# Mutating a nanobody against a VOC family protein

A tryptophan on a β-strand near the C-terminus was the landmark of this site on a VOC family protein from unclassified Methanomassiliicoccales. Around it lay other hydrophobic side chains, a few acidic ones and several loops.

Target sequence: MDKVRAFDIPVDDMERAKNFYRSVFGWKIIPVPGSGGDFHAANTAPVDENGEVMIPGAINGGFYKRGTHGLEGTFLEIEVESVDECLKRVVSEGGEIIRPKNPILDIAFFSVVRDSEGNVLGLWENIEG

Starting nanobody: EVQLVESGGGLVQAGGSLRLSCAASGFTLSDFPTYWYRQAPGKEREWVAAISSSGSTKYADSVKGRFTISRDNSKNTVYLQMNSLKPEDTAVYYCNVRVVPSILGPYDYWGQGTQVTVSS

Co-folded model of the target and the binder:
Amino acid sequence: MDKVRAFDIPVDDMERAKNFYRSVFGWKIIPVPGSGGDFHAANTAPVDENGEVMIPGAINGGFYKRGTHGLEGTFLEIEVESVDECLKRVVSEGGEIIRPKNPILDIAFFSVVRDSEGNVLGLWENIEG
Amino acid sequence: EVQLVESGGGLVQAGGSLRLSCAASGFTLSDFPTYWYRQAPGKEREWVAAISSSGSTKYADSVKGRFTISRDNSKNTVYLQMNSLKPEDTAVYYCNVRVVPSILGPYDYWGQGTQVTVSS
């Protein structure tokens, strides 16, 4: 069973969004260094020294500048065992590939797809290390 | 803009001590976990110690009881106090911060490393 790993929320005004989510939900929102302010980590739960979310069932995510890579909406990232195999099933079941399999550093592969309903999803496969 | 700079390495006799520093610029270290790694010649890089944003710490078995990681937020610096050094501790020591909030912006920062040499 593939789990939801993260969320991605688009913003038009990063400071306004940070104020909203901090005030309404108490999230910890941290600029990602090197991003020029375009990406922020959105922590809903603390992470341990290995970077793992410490509260069962909680997920963390990020805020991104709307339009980045042509992406416009809130989307979920699904952790899968194999992006390659998942992409075959996505196409077979009426989805489409928006961004093909690509690496993230040495830690993961990702892809972006559209489901049968037209919603964007991210796919994440951990690289065994 | 974003930099991690290790310092404090050197040549030391077995049983001695060294304190390594990792100074950060361009971001706040306490917002993210910080890790120490080391790499001996001809060997793979290995994890040594970690400190979380909340200050909890963890150590590799080979260094427990001898090494202590700490952070000084006012100086934006993480330290590795290394006591009772052994020749097998000889390595280049690296600090590392890894930030991957989503598929849309992974960042992995490494310093250039500082050499620690422990003579018998």
């Amino acid at each position: 069973m593939d789990k939801v790993r993260a969320f991605d929320i688009p913003v038009d005004d990063m400071e306004r969004a940070k104020n909203f989510y901090r005030s309404v939900f108490g999230w910890k929102i941290i600029p990602v260094p090197g991003s020029g302010g375009d990406f922020h980590a959105a922590n809903t739960a603390p992470v341990d020294e290995n970077g793992e979310v410490m509260i069962p069932g909680a997920i963390n995510g990020g805020f991104y500048k709307r339009g980045t890579h042509g992406l416009e909406g809130t989307f979920l990232e699904i952790e899968v065992e194999s992006v390659d195999e998942c992409l075959k099933r996505v196409v077979s079941e009426g989805g489409e590939i928006i961004r093909p399999k690509n690496p993230i550093l040495d830690i993961a592969f990702f892809s972006v797809v559209r489901d049968s309903e037209g919603n964007v999803l991210g796919l994440w496969e951990n690289i065994e290390g | 803009e974003v930099q991690l700079v290790e310092s404090g390495g050197g040549l030391v006799q077995a049983g001695g001590s060294l304190r390594l520093s990792c100074a950060a610029s361009g971001f706040t270290l306490s917002d993210f976990p910080t890790y120490w790694y080391r790499q001996a010649p001809g060997k793979e890089r290995e994890w040594v110690a970690a400190i979380s944003s909340s200050g909890s710490t963890k150590y590799a078995d080979s260094v427990k009881g001898r090494f202590t990681i700490s952070r000084d937020n006012s100086k934006n610096t993480v330290y590795l106090q290394m006591n009772s050094l052994k020749p097998e501790d000889t390595a280049v020591y690296y600090c590392n911060v890894r930030v991957v909030p989503s598929i849309l912006g992974p960042y992995d920062y490494w310093g250039q490393g500082t050499q620690v040499t422990v003579s018998s």

Numbering runs sequentially along each chain and follows no antibody scheme. All structures and binding changes here were computed, not measured. Each design was built on and compared with the reference, the best binder up to that point. Mutations always refer to the binder.

## 1. Pro106Ala

The Pro106Ala variant showed a large gain in predicted binding over the starting nanobody. In CDR3, the proline had rested on target Ile104, whereas alanine lay against target Leu105. Binder Ser56 also gained a hydrogen bond to target Glu49, and binder Leu104 reached target Asp8. Removing the rigid ring may have let the loop settle better. This design became the reference.

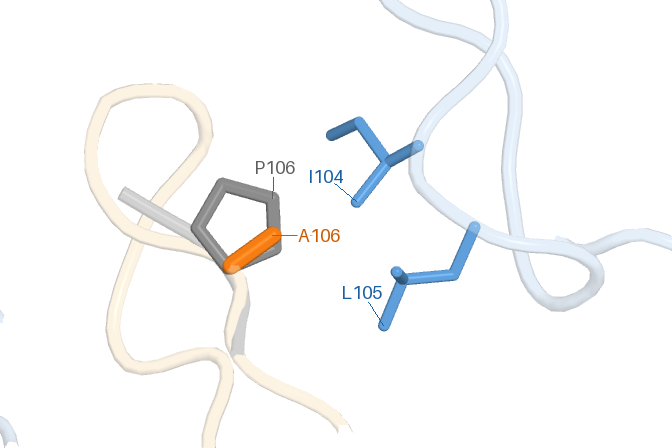
Pro106Ala beside target Ile104 and Leu105, with the old side chain gray, the new one orange and target residues blue. The close-ups each come from a single predicted structure, whose polar contacts are dashed; the text counts only contacts that most of the models share.

## 2. Leu104Tyr

With Leu104Tyr, modelled association was strongly disfavored relative to the reference. This CDR3 leucine had nestled among target Asp8, Phe39, Tyr64, Leu71 and Phe75. Tyrosine kept only Phe39 and Tyr64, reaching toward Thr68 and His69 instead, while binder Ile103 lost target Ile104 and Trp124. The ring was probably too long for the pocket and displaced its neighbor.

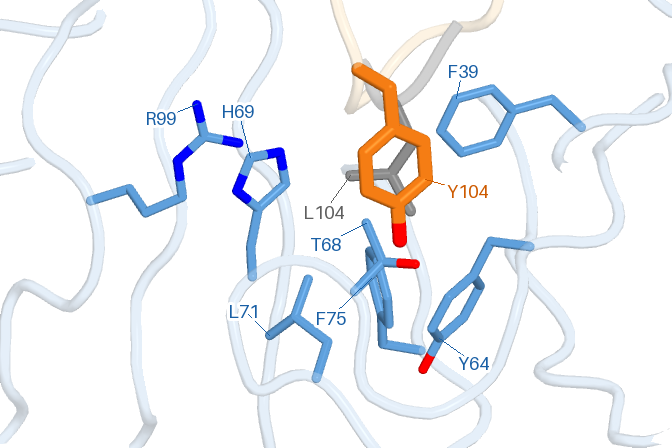
Leu104Tyr among target Phe39, Tyr64, Thr68, His69, Leu71 and Phe75.

## 3. Phe32Ile+Arg98Phe

With Phe32Ile+Arg98Phe, the binder was predicted to grip the target far worse. In the reference, Phe32 of CDR1 covered target Ile30 and Pro33, and Arg98 of CDR3 formed a salt bridge with target Asp106 beside Ile107. The variant could not be placed reliably on the target, so its contacts were unknown and neither mutation could be singled out.

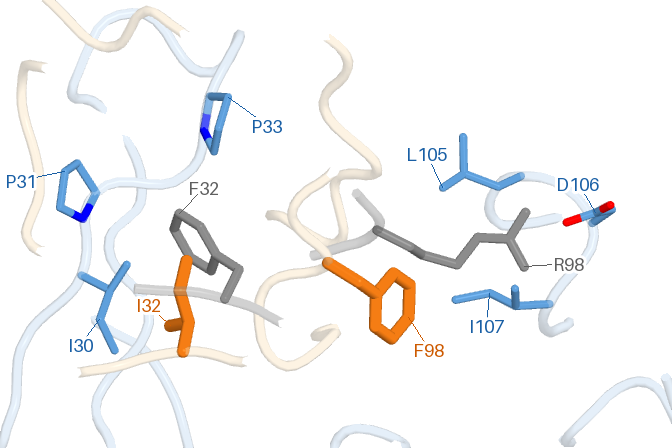
Phe32Ile+Arg98Phe with target Ile30, Pro33, Asp106 and Ile107.

## 4. Lys58Asn+Ile103Arg

For Lys58Asn+Ile103Arg, computed affinity declined sharply, and no dependable binding geometry emerged. Lys58 of CDR2 had leaned on target Glu49. Ile103 of CDR3 had sat against target Ile104, Phe110 and Trp124, its backbone hydrogen-bonded to target Glu77. Forcing a long, charged arginine into that largely nonpolar space was a plausible cause, though the pair was not separated.

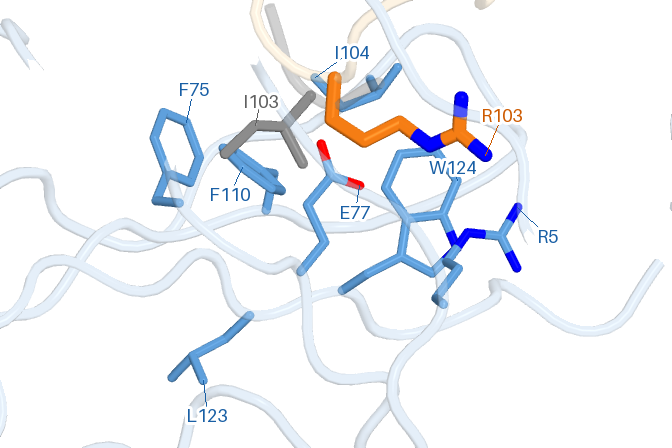
Ile103Arg near target Glu77, Ile104, Phe110 and Trp124.

## 5. Thr57Lys

Thr57Lys was expected to leave the complex about as stable as before. Both side chains at this CDR2 position only grazed target Glu49, so the added positive charge apparently found no useful partner. The reference stood.

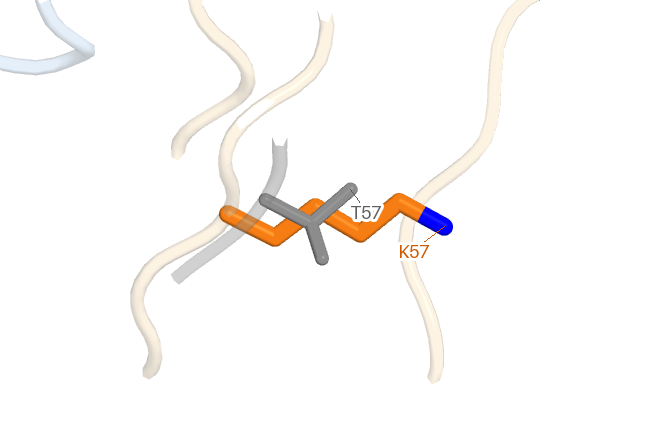
Thr57Lys, with no target residue close enough to be drawn.

## 6. Ile103Thr+Tyr107Phe

Ile103Thr+Tyr107Phe was predicted to lower affinity. Threonine kept isoleucine's packing partners and backbone bond, and added another hydrogen bond to target Glu77. The CDR3 ring at 107 moved from target Val32 to Pro33, while binder Val99 lost target Val32 and binder Ala106 lost target Leu105. The extra bond may not have repaid the burial of a polar group, but either mutation could have contributed.

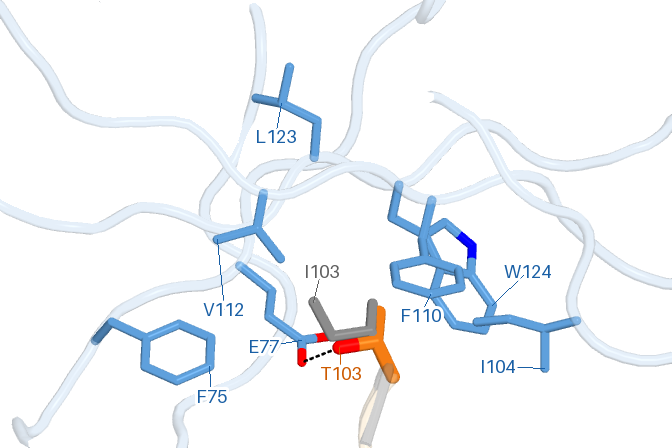
Ile103Thr near target Glu77, Ile104, Phe110 and Trp124.

## 7. Phe32Tyr+Arg98Asp

The Phe32Tyr+Arg98Asp variant suffered a large loss in predicted binding, and its placement on the target was uncertain. Aspartate put a negative charge where arginine had paired with target Asp106, which could be repulsive. Tyrosine added a hydroxyl to the ring that had covered target Ile30 and Pro33. As in design 3, the two effects were inseparable.

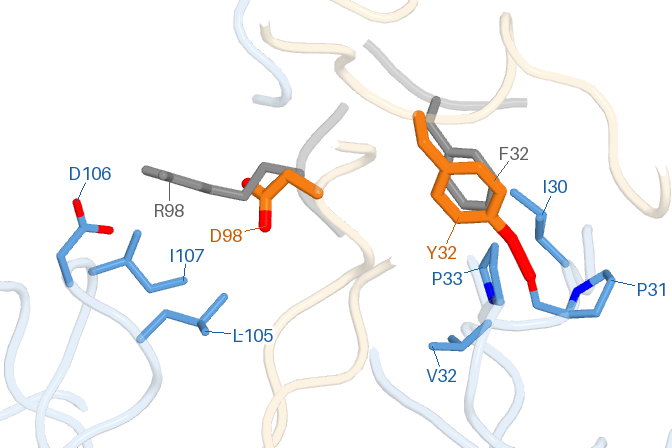
Phe32Tyr+Arg98Asp with target Ile30, Pro33, Asp106 and Ile107.

## 8. Ala50Ile

With Ala50Ile, modelled association was on par with the reference. Alanine in CDR2 had packed against target Glu49. Isoleucine only brushed it, while binder Ser56 moved into closer contact with it. These small shifts seemed to cancel, and the mutation was not kept.

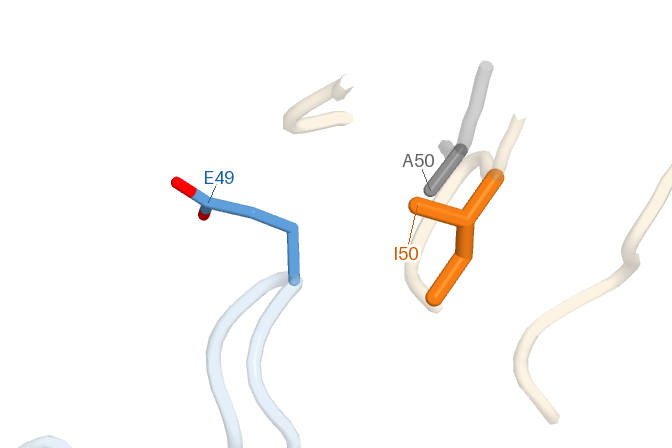
Ala50Ile beside target Glu49.

## 9. Tyr35Arg+Leu104Ala

With Tyr35Arg+Leu104Ala, the predicted grip was much weaker. Tyr35 of CDR1 had skimmed the target's Glu49–Gly51 loop, and arginine formed a hydrogen bond to the Glu49 backbone. At 104, however, alanine retained only target Phe39 of leucine's partners. Binder Pro101 lost target Phe39 and Ala41, and binder Ser56 lost its bond to target Glu49. An underfilled pocket seemed the likelier cause.

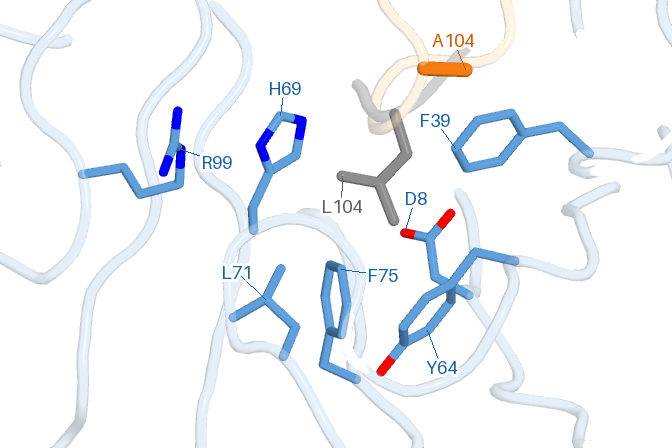
Leu104Ala among target Asp8, Phe39, Tyr64, Leu71 and Phe75.

## 10. Pro33Leu+Tyr35Arg

For Pro33Leu+Tyr35Arg, computed affinity improved. The CDR1 proline had hardly reached target Val47, Asp48 and Glu49, whereas leucine packed on Glu49, perhaps along its nonpolar stem. Arg35 merely grazed target Asn50. Binder Lys58 gained contact with target Asn50 and binder Ile103 with target Phe75, although binder Ser52 left target Glu49.

Both mutations entered the reference, with the credit undivided. Arginine's presence here also strengthened the suspicion that Leu104Ala had hurt design 9.

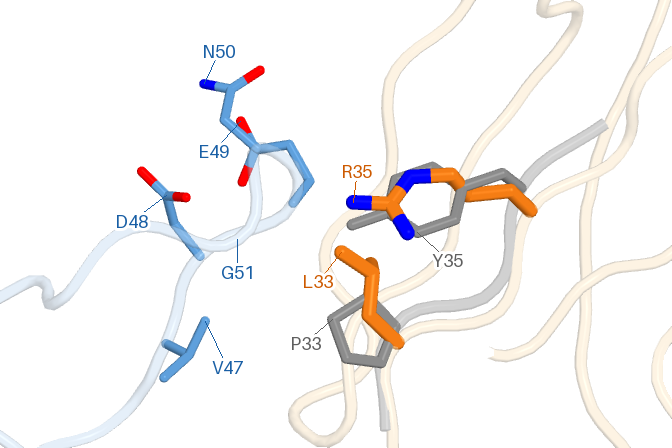
Pro33Leu+Tyr35Arg beside the target loop from Val47 to Gly51.

## 11. Ile103Pro

Ile103Pro was expected to weaken the complex. Proline kept most of isoleucine's packing but lost target Phe75 and the backbone hydrogen bond to target Glu77, consistent with its lack of an amide hydrogen. New contacts from binder Pro101, including a backbone bond to target Gly62, apparently did not compensate.

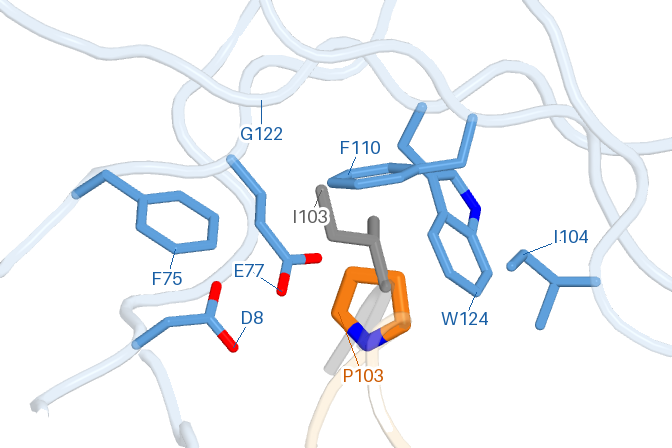
Ile103Pro near target Phe75, Glu77, Phe110 and Trp124.

## 12. Ile103Pro+Tyr107Phe

Ile103Pro+Tyr107Phe was predicted to reduce affinity. Proline gave up the same contacts as before. Phenylalanine shifted from target Val32, Gly34 and Ser35 to Pro33, and binder Tyr109 lost its packing and hydrogen bond there. Since proline alone had produced a similar drop, the separate cost of Tyr107Phe remained unclear.

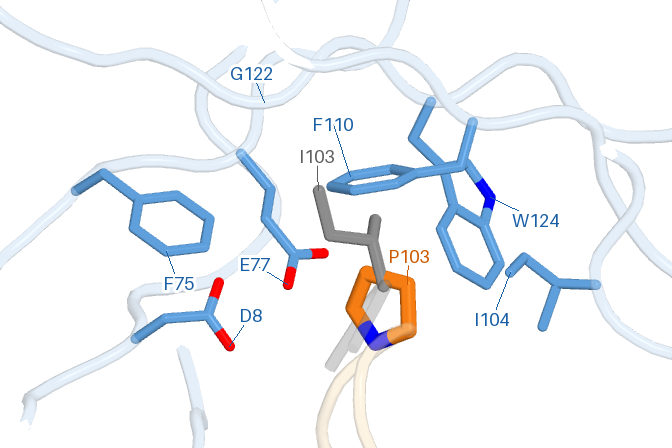
Ile103Pro, from the double mutant, near target Phe75, Glu77, Phe110 and Trp124.

## 13. Ala50Tyr

The Ala50Tyr variant showed a large loss in predicted binding. Alanine now made only marginal contact with target Glu49, whereas tyrosine packed on it and formed a hydrogen bond. However, binder Ser56 lost its bond to that glutamate, and binder Lys58 lost both its packing there and its bond to target Asn50. Isoleucine had been tolerated, so the longer ring probably crowded these neighbors.

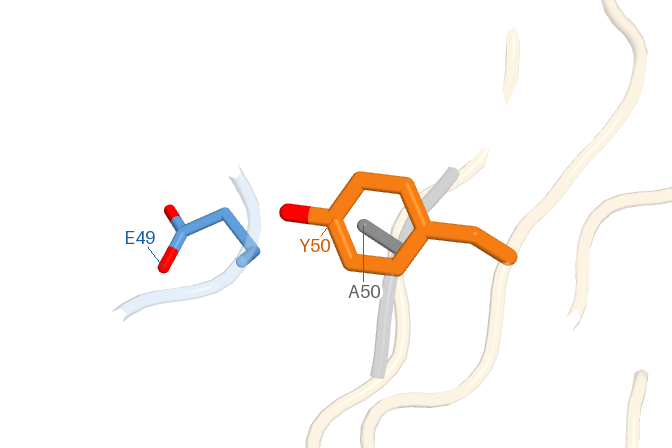
Ala50Tyr beside target Glu49.

## 14. Leu33Ala+Ala106Phe

With Leu33Ala+Ala106Phe, modelled association was strongly disfavored. Ala33 still touched target Glu49, but binder Ser56 and Lys58 lost their hydrogen bonds to that loop. Phe106 reached target Ile104 as well as Leu105, so more contact did not mean a better design. Trimming position 33 may have loosened the loop contacts, or bulk at 106 may have shifted CDR3.

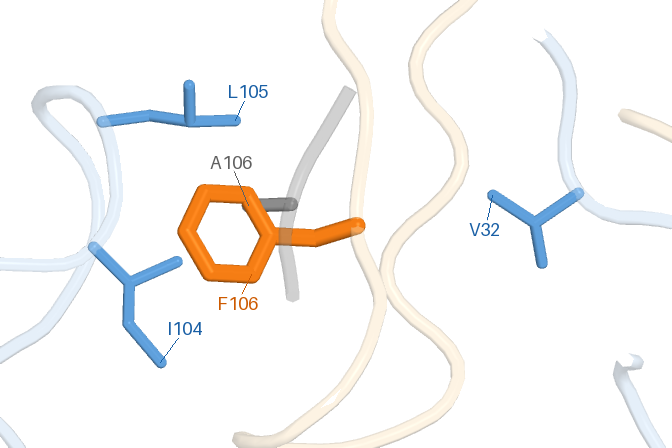
Ala106Phe near target Val32, Ile104 and Leu105.

## 15. Val99Ile+Gly105Ala

With Val99Ile+Gly105Ala, the binder was predicted to grip the target better. In CDR3, isoleucine kept valine's contact with target Val32 and extended to Pro33. Glycine had no lasting partner, whereas alanine met target Phe39. Each mutation added one carbon beside a nonpolar surface, plausibly filling small gaps, though neither was tried alone. Both were carried forward.

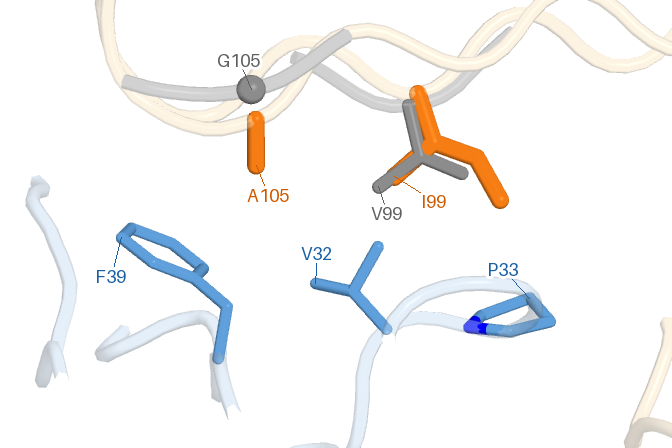
Val99Ile+Gly105Ala with target Val32, Pro33 and Phe39.

## 16. Asp108Gln

For Asp108Gln, computed affinity was on par with the reference. Both residues at this CDR3 position lay against target Leu105. Binder Arg98 lost its salt bridge to target Asp106, and binder Ile103 lost target Phe75. The contacts did not explain the unchanged outcome, but the bridge appeared dispensable here. The mutation was not kept.

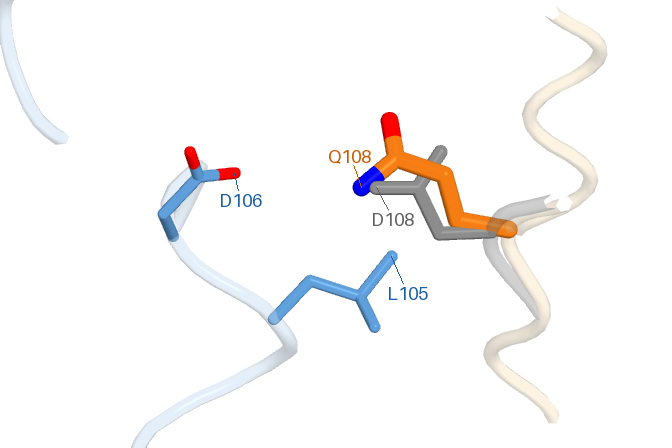
Asp108Gln beside target Leu105 and Asp106.

## What the target wants from a binder

Design 15 was the best overall, with a confidently modelled interface and far better predicted binding than the start. It carried Pro33Leu+Tyr35Arg+Val99Ile+Gly105Ala+Pro106Ala.

Final sequence: EVQLVESGGGLVQAGGSLRLSCAASGFTLSDFLTRWYRQAPGKEREWVAAISSSGSTKYADSVKGRFTISRDNSKNTVYLQMNSLKPEDTAVYYCNVRIVPSILAAYDYWGQGTQVTVSS

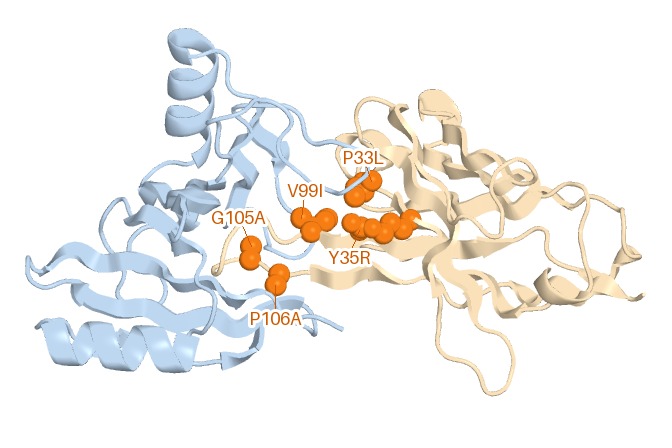
The final complex, with the target pale blue, the binder pale orange and side chains that differ from the start as orange spheres.

The predictions favored a snug, largely aliphatic CDR3. Binder Ile103 suited the surface around target Phe110 and Trp124, with its backbone bonded to target Glu77. Binder Leu104 fitted the pocket lined by target Phe39, Tyr64, Leu71 and Phe75. Alanine was favored at binder position 106, as was Ile99 together with Ala105.

Around that core, the favored designs kept binder Phe32, Tyr107 and Tyr109 along the target's Ile30–Ser35 stretch, and binder Arg98 near target Asp106, although these were never changed alone. The target's Glu49–Asn50 loop was best met by binder Leu33, introduced with Arg35, and by hydrogen bonds from binder Ser56 and Lys58. Binder positions 57 and 108 tolerated the substitutions tried.

The predictions argued against proline at binder positions 103 and 106 and tyrosine at 50 and 104. Less certainly, because the mutations came in pairs, they disfavored polar or charged residues at 103, alanine at 104 and phenylalanine at 106. Throughout, a new hydrogen bond offered little when existing contacts were lost along with it.